The target was a beta-ketoacyl synthase-like N-terminal domain-containing protein, and the sequence used may represent a single domain of it. Its sequence was: MNPLHTLATANWPPGEPPPPLPGFSASDFNPLVAAVADLCLTDHYGEPRPDSPGEPRRTALLLASAGGDRATALAIDTGATRHRMPPLLFFQSNPNAVLGHIAARWGLTGPVVAISPADAAAPGEVPPDAMELATLLLADGDADQVLVISAEQPEQPDQPDQPAEQPDNAGHATAVLVTA

The binder was a nanobody, a single antibody domain that recognizes its target largely through three loops, CDR1 to CDR3. The starting sequence was: EVQLLESGGGLVQPGGSLRLSCAASGRIPSSAAMGWFRQAPGKGREFVATIDWSDGSTYYGDSVKGRFTISRDNSKNTAYLQMNSLRAEDTAVYYCAAAIERPLSGRGPVFIMYWGQGTQVTVSS

The two are predicted to dock like this:
Amino acid sequence: MNPLHTLATANWPPGEPPPPLPGFSASDFNPLVAAVADLCLTDHYGEPRPDSPGEPRRTALLLASAGGDRATALAIDTGATRHRMPPLLFFQSNPNAVLGHIAARWGLTGPVVAISPADAAAPGEVPPDAMELATLLLADGDADQVLVISAEQPEQPDQPDQPAEQPDNAGHATAVLVTA
Amino acid sequence: EVQLLESGGGLVQPGGSLRLSCAASGRIPSSAAMGWFRQAPGKGREFVATIDWSDGSTYYGDSVKGRFTISRDNSKNTAYLQMNSLRAEDTAVYYCAAAIERPLSGRGPVFIMYWGQGTQVTVSS
């Protein structure tokens, strides 16, 4: 197996809340994903797509999260109708919307994938199974690069008797831009 | 490799109609969904409509329900969005998308989202 070459890496500072992202106000998860993607892509590309088109950016987006967006999932459980439409639900899922936002902002034309890895990555790392999937996407020729994003919100026990403890841990996110 | 080719955008007066098309290259498996998102300047990407490729079930965003109709022609690998009673706030770039299940060796199937390039819809007097 050929190793991947790292073009850029970014970590969102632990405990720092991400900037708000219009259209993604249910939790900080999607803003966190977008923020770390912006850091990594800025390090490699400099600016979002300029006024004049340059060469196409054939970069895939791969989000790996074991816990996912707990606040949005909880909001769906408490307020949504229970229509089961598995492909329709996936189509509408938050990872696709925020990854589509990142793709449009940076002019990325590769496919978009979101996975639940076997284990959550430690801060500063991306899961090995996300890196394996990135290798497969590159070998398939679907993209020239893959931005791998690992993001997790802090796990909080559901204990109705206990007051919310502070400080709010905003979670952690890491992005790695790789090529073959 | 899946590519989505959008057409049908343009300039239209309030109250008018447009029909968007999105043709997919290659076969769309029955477990897929296709549909549209839209993005106005300075706003997030908003879900518009989606259709189940197997049974034709549909779902719409609240802001377009009753005015927009999504449909499909499986023999042409094409989804259509009929947009009626258009309003200025419908002005946006409309992005076709497809959620397609792909088997990956050693991992089993994952859903992958493929996006079209977007087509501009402008509703203006």

Residues are numbered sequentially along each chain as shown, not by an antibody scheme. The structures are modelled, and the effects on binding, however plausible, are likewise computed predictions rather than measurements.

In the starting model, the nanobody covered a largely greasy surface with an acidic edge. CDR3 did most of the work. Its Met113 lay against target Phe91, Asn96 and Val112 and paired backbone to backbone with Val112, while Ile112 rested on target Pro111 and Val113. Toward the edge, binder Arg102 formed salt bridges with target Asp140 and Asp142, and Arg107 formed one with Asp129. CDR1 and CDR2 contributed smaller contacts around target Pro87, Leu88 and Phe91. Framework residues Phe37, Arg45 and Phe47 extended the interface over Phe91, Gln92 and Gly100. Each round below altered one or two binder residues and was compared with the working design, the best version reached by then.

Round 1 tested Arg102Ala in CDR3. The variant's binding to the target was predicted to fall below that of the working design, so arginine was retained. Arg102 had bridged target Asp140 and Asp142, whereas Ala102 could not be placed reliably in the model. The likely reason is charge: alanine has none to offer two acidic residues.

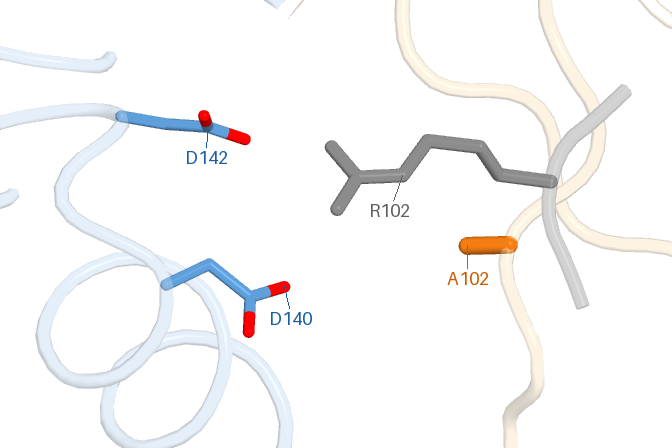
Close-up of Arg102Ala near target Asp140 and Asp142, with the old side chain gray, the new one orange and the target's residues blue. Dashes in these pictures mark polar contacts in a single prediction; the text counts only contacts that most of the models share.

Round 2 tested Arg107Gln, also in CDR3. Against the working design, the variant was predicted to roughly tie on affinity, and it was not carried forward. Arg107 had made a salt bridge with target Asp129. Gln107 kept a hydrogen bond to Asp129 and added one to the backbone of target Ser116. These polar contacts may have made up for the lost charge.

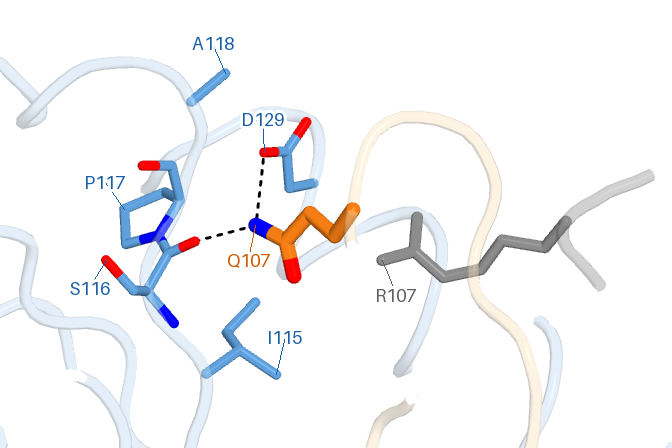
Arg107Gln beside target Asp129 and Ser116, with the old binder laid onto the new pose.

Round 3 combined two CDR3 changes, Arg102Gln and Met113Ile. With both, the binder was expected to bind less tightly, and the working design stood. Gln102 held no lasting contact with the target, where Arg102 had bridged Asp140 and Asp142. Ile113 still touched target Phe91 and Val112, gained Phe90, lost Asn96 and kept the backbone pairing with Val112. The missing charge at 102 is a plausible contributor, but the pair cannot be separated here.

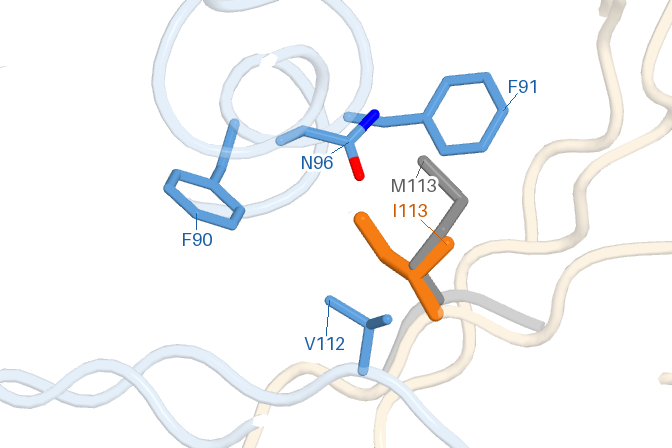
Met113Ile from the paired change, shown with target Phe90, Phe91, Asn96 and Val112.

Round 4 tested Ala33Phe in CDR1. Predicted binding after the change was about the same, and alanine stayed. Ala33 had touched target Pro87 and Phe91; Phe33 kept both and added Leu88. The larger aromatic ring evidently fitted, but the extra nonpolar contact brought no clear predicted gain.

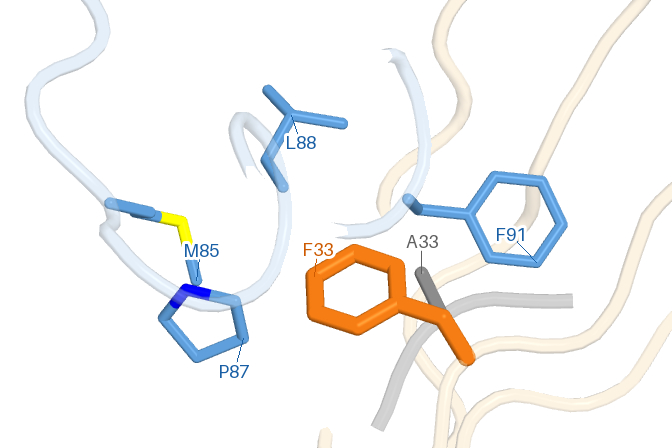
Ala33Phe in CDR1, facing target Pro87, Leu88 and Phe91.

Round 5 tested Val110Met in CDR3. Carrying it, the binder was predicted to be improved in binding relative to the working design, and Met110 was carried forward. Val110 had only grazed target Ile115, while Met110 lay firmly against Ile115 and Leu133. Elsewhere, binder Gln39 gained a hydrogen bond to target His101, Tyr95 a contact with Ala104, and Glu101 a salt bridge with Arg84. Methionine's longer nonpolar side chain probably helped it cover this greasy patch.

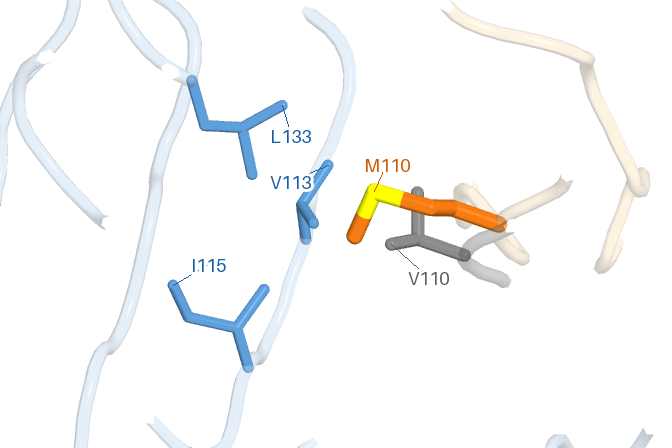
Val110Met in CDR3, with target Val113, Ile115 and Leu133.

Round 6 tested Met113Ile by itself, now alongside Met110. The predicted interaction between the target and this variant suffered badly, and Met113 was kept. Met113 had rested on target Phe91, Asn96 and Val112 and paired with the Val112 backbone; the model gave Ile113 no dependable position. Since isoleucine had held most of these contacts in round 3, side-chain chemistry alone does not explain the size of the loss.

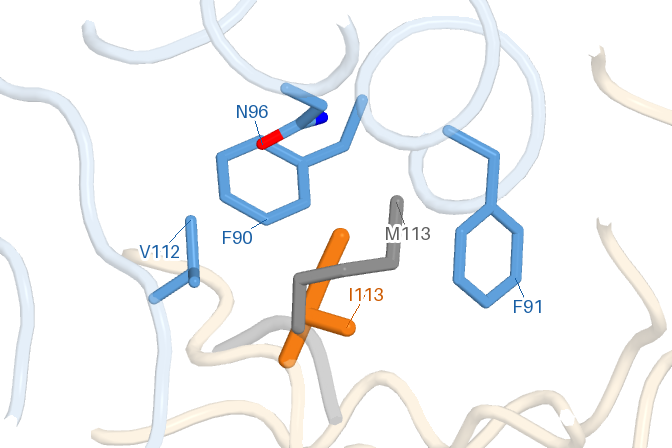
Met113Ile as a single change, with target Phe90, Phe91, Asn96 and Val112.

Round 7 paired Ser31Ile in CDR1 with Ile112Leu in CDR3. The double variant was predicted to outperform the working design at binding the target, and both changes were carried forward. Ser31 had just brushed target Pro87, and Ile31 made no lasting contact. Leu112 kept Pro111 and Val113 and also reached Leu137. That added nonpolar contact may have helped, though the two changes were never tested apart.

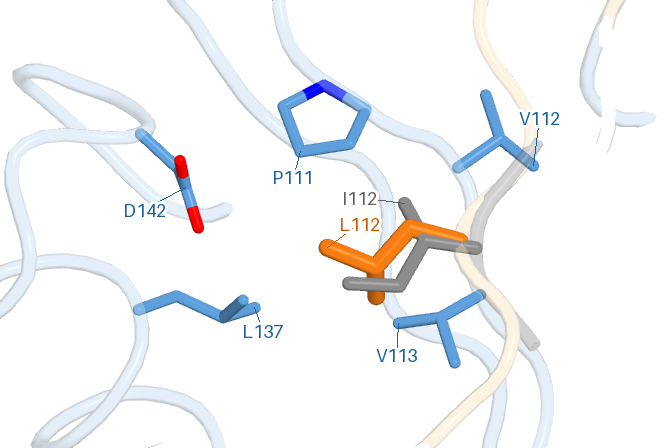
Ile112Leu in CDR3, with target Pro111, Val113 and Leu137.

Round 8 paired Ala99Pro with Ser105Tyr, both in CDR3. Against the working design, the variant was predicted to come out about level on affinity, and neither change was kept. Pro99 touched target Phe90 and Phe91, where Ala99 had touched only Phe90. Tyr105 lost the hydrogen bond Ser105 had made to Asp140 and merely skimmed Leu136. New contacts appeared elsewhere: a hydrogen bond from the backbone of binder Val2 to Asp142, Tyr59 on Pro87, and Arg107 on Leu133. Gains and losses may have balanced.

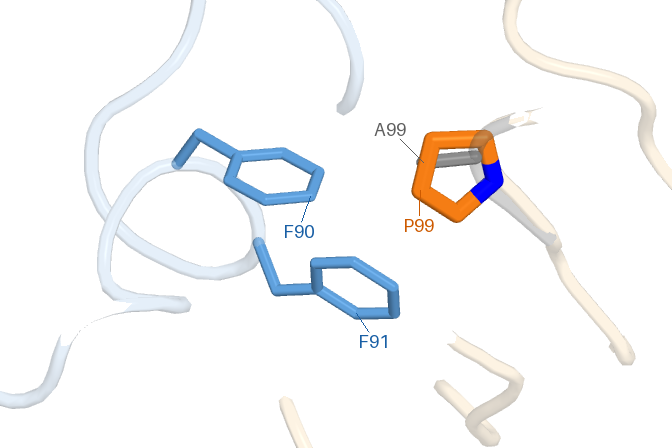
Ala99Pro in CDR3, against target Phe90 and Phe91.

Round 9 paired Glu101Asn with Ser105Arg in CDR3. With these changes, the binder was expected to bind about as tightly as before, and the working design was left unchanged. Neither Glu101 nor Asn101 held a lasting target contact. Arg105 gave up the hydrogen bond to target Asp140 and only skimmed Leu136. As with Tyr105, losing the small polar group at 105 had no clear predicted cost, although another change came with it each time.

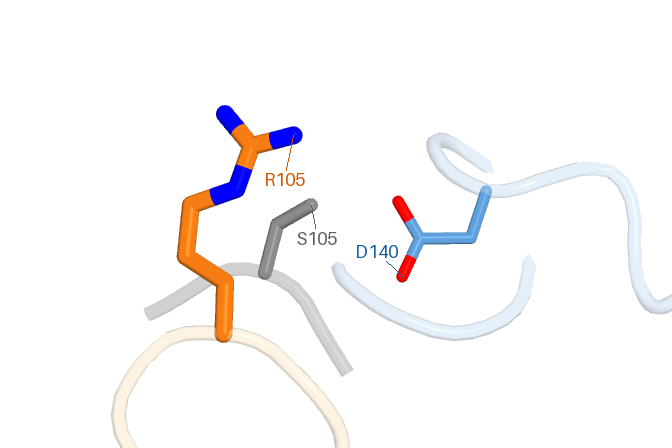
Ser105Arg in CDR3, near target Asp140.

Round 10 paired Glu101Trp with Tyr114His in CDR3. Predicted binding afterward was weaker, and both were dropped. Trp101 only brushed target His83, while His114 stayed on Pro111, as Tyr114 had. Binder Arg27 gained a hydrogen bond to the backbone of Asp140, and the backbone of Ser105 gained one to Asp140. The listed contacts do not explain the decline, nor show which change caused it.

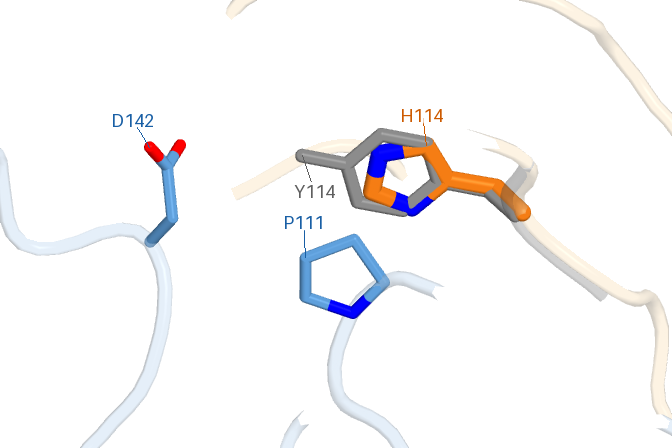
Tyr114His in CDR3, with target Pro111 and Asp142.

Round 11 paired Gly35Ile in CDR1 with Ala98Val in CDR3. Carrying them, the binder was predicted to be severely impaired in binding relative to the working design, so both were rejected. Gly35 and Ala98 had each lightly touched target Phe91; their replacements made no lasting contact. The whole pose shifted, and Ala97 lost Phe91 while Ala99 and Phe111 lost Phe90. Added bulk at one or both sites may have disturbed the fit.

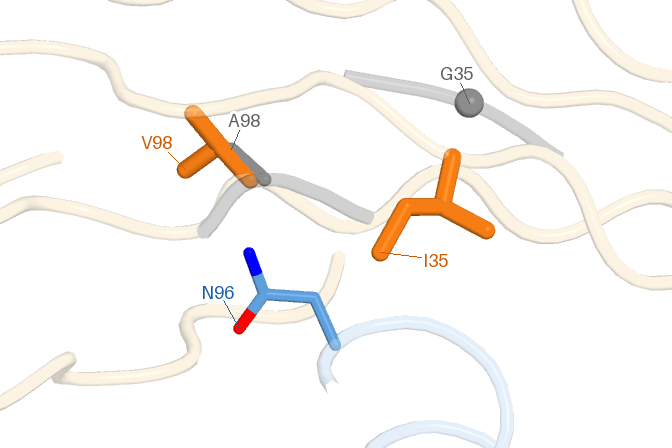
Gly35Ile and Ala98Val near target Asn96, with the old binder laid onto the new pose.

Round 12 tested Met34Ile in CDR1. The interaction between the target and this variant was predicted to suffer, and methionine remained. Both side chains only grazed target Phe91. Away from the site, binder Gly44 lost its backbone pairing with target Pro22. That loss may have contributed, but the contacts at 34 itself offer no explanation.

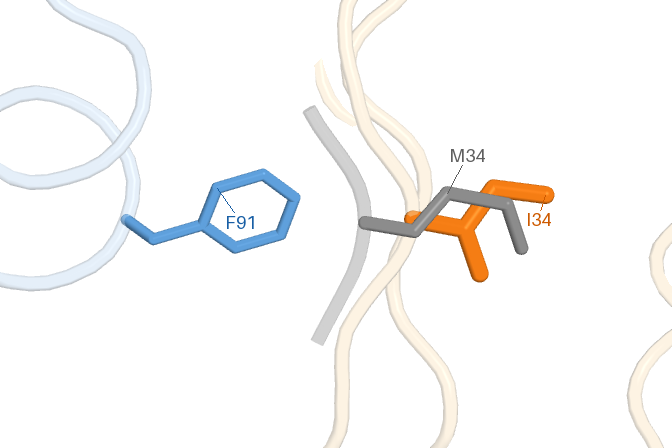
Met34Ile in CDR1, beside target Phe91.

Round 13 tested Met34Asn at the same position. The variant's binding to the target was predicted to be poorer than that of the working design, and Met34 was kept again. Asn34 still grazed target Phe91, and binder Arg27 even gained a salt bridge with Asp142. The contacts therefore do not account for the decline. Asparagine and isoleucine are both shorter than methionine, so side-chain length may matter here.

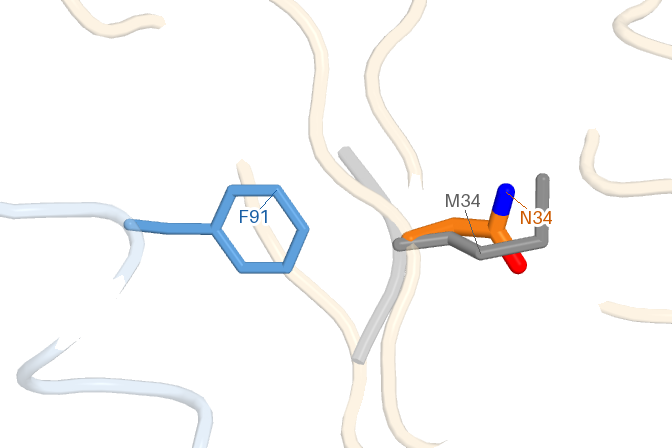
Met34Asn in CDR1, beside target Phe91.

Round 14 paired Gly35Arg in CDR1 with Ser105Thr in CDR3. Against the working design, the variant was predicted to lose heavily on affinity, and neither change was adopted. Arg35 made a hydrogen bond to target Ser93, but Thr105 lost the one to Asp140 and only skimmed Leu136. The pose shifted: Phe47 came away from Gln92, and Thr50 and Ala97 from Phe91. Arginine's bulk in place of glycine is a plausible cause, though the changes were not separated.

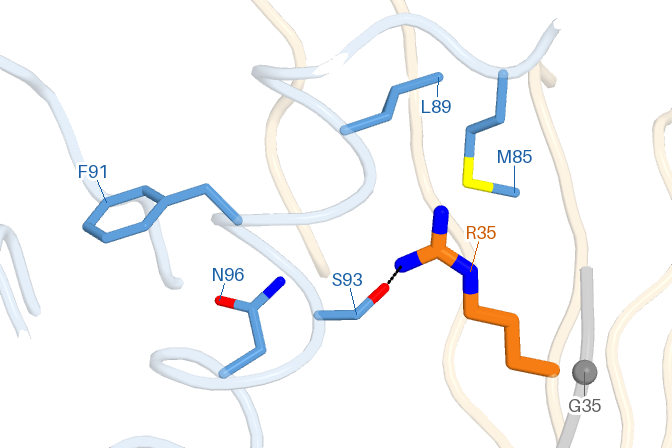
Gly35Arg in CDR1, with target Phe91, Ser93 and Asn96.

Round 15 tested Asp52Ser in CDR2. With it, the binder was expected to bind about as tightly, and aspartate stayed. Both residues rested on target Leu88. Since Leu88 is nonpolar, the negative charge probably contributed little there.

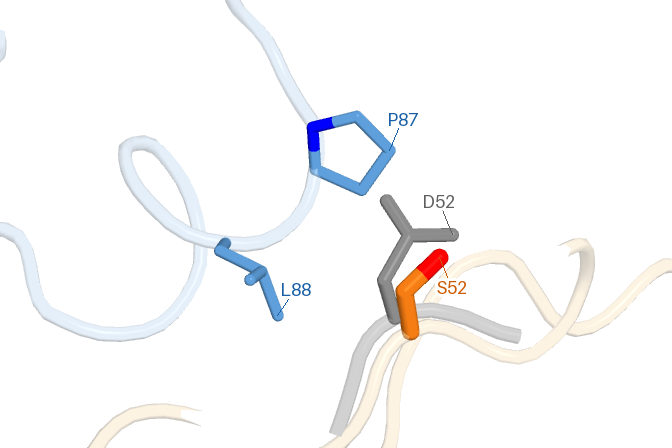
Asp52Ser in CDR2, with target Pro87 and Leu88.

Round 16 returned to Met113Ile, now alongside Met110, Ile31 and Leu112. Predicted binding after this change was stronger, and Ile113 was carried forward. It kept target Phe90, Phe91 and Asn96 and the backbone pairing with Val112, losing only side-chain contact with Val112. Binder Phe37 and Thr50 gained Gln92, and Arg45 gained Ala97, while Ala99 and Phe111 left Phe90 and Trp115 left Val112. The surroundings evidently affect how isoleucine is accommodated, though which earlier change mattered is unresolved.

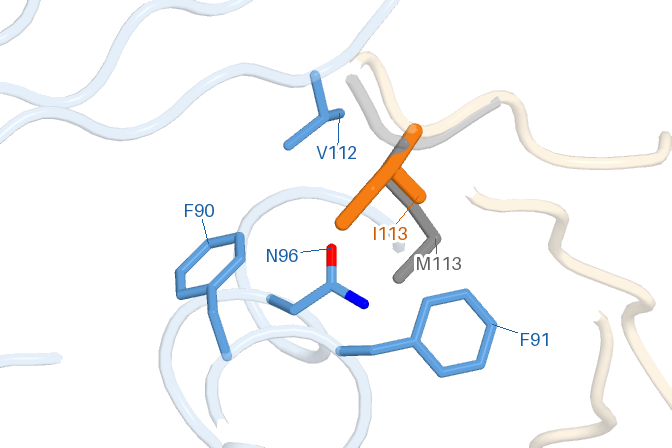
Met113Ile in the later background, with target Phe90, Phe91, Asn96 and Val112.

Round 17 paired Arg102Leu with Tyr114Ile in CDR3. Carrying both, the binder was predicted to be far worse at binding than the working design, and the pair was discarded. Arg102 had made a salt bridge with target Asp142 and a hydrogen bond to the backbone of Asp140; Tyr114 had rested on Pro111. Neither replacement could be positioned reliably. Leucine cannot replace arginine's charge, a likely part of the loss, but Tyr114Ile may also have contributed.

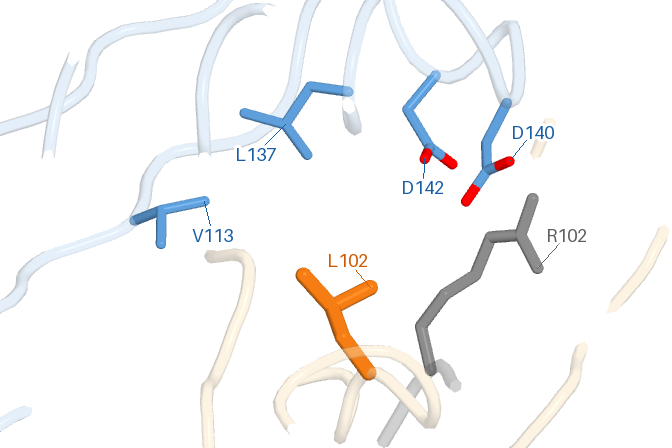
Arg102Leu near target Leu137, Asp140 and Asp142, with the variant laid onto the earlier design's pose.

Round 18 paired Phe111Tyr with Ile113Tyr in CDR3. The interaction between the target and this variant was predicted to suffer, and the working design was retained. Tyr111 moved from target Leu88 to Phe90. Tyr113 kept Phe90, Phe91 and the backbone pairing, but exchanged Asn96 for Val112. Tyr114 gained Gly110 and Trp115 gained Val112, while Phe37 lost Gln92 and Ala97, and Gln39 lost its hydrogen bond to His101. The lost framework contacts may have outweighed the gains.

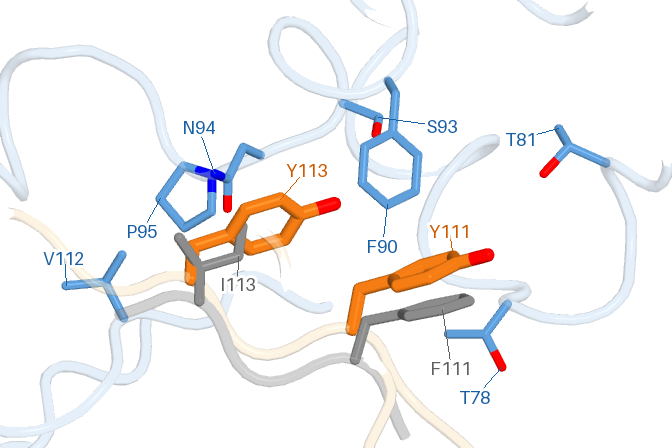
Phe111Tyr and Ile113Tyr in CDR3, with target Phe90 and Val112.

The best design overall was the one reached in round 16, carrying Ser31Ile, Val110Met, Ile112Leu and Met113Ile. It was predicted to bind far better than the start. Its sequence was: EVQLLESGGGLVQPGGSLRLSCAASGRIPSIAAMGWFRQAPGKGREFVATIDWSDGSTYYGDSVKGRFTISRDNSKNTAYLQMNSLRAEDTAVYYCAAAIERPLSGRGPMFLIYWGQGTQVTVSS

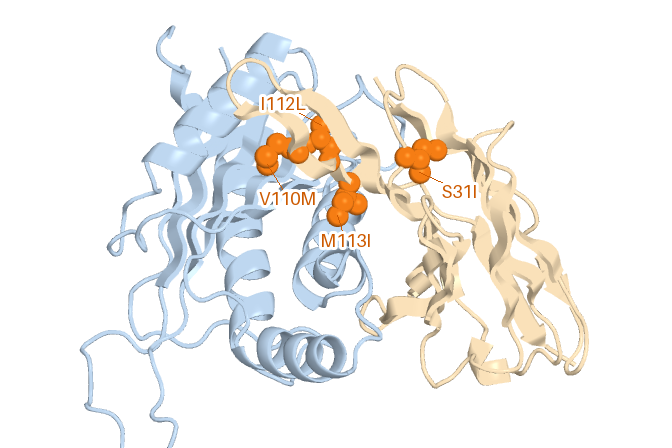
The whole final complex, with the target pale blue, the binder pale orange and the side chains that differ from the start as orange spheres.

Taken together, the predictions favored a binder that covers the target's greasy surface with CDR3 and holds its acidic edge with a positive charge. Position 102 called for arginine facing Asp140 and Asp142: alanine alone was predicted to weaken binding, and glutamine and leucine appeared only in weaker pairs. Position 107 was more tolerant, with glutamine able to keep a polar link to Asp129.

Position 110 favored a long, nonpolar methionine near Ile115 and Leu133. Leucine at 112 suited Pro111, Val113 and Leu137, though its benefit was not separated from that of Ile31. Position 113 needed a nonpolar side chain against Phe90, Phe91 and Asn96, with its backbone paired to Val112; isoleucine was favored only in the later background, and tyrosine was disfavored when paired with Phe111Tyr.

The predictions also favored keeping Met34 and leaving Gly35 small, although the bulky changes at 35 always had a partner. Positions 33 and 52 tolerated the single substitutions tried. The main things to avoid were losing the positive charge at 102, adding bulk near Gly35, and assuming that a new contact must improve binding.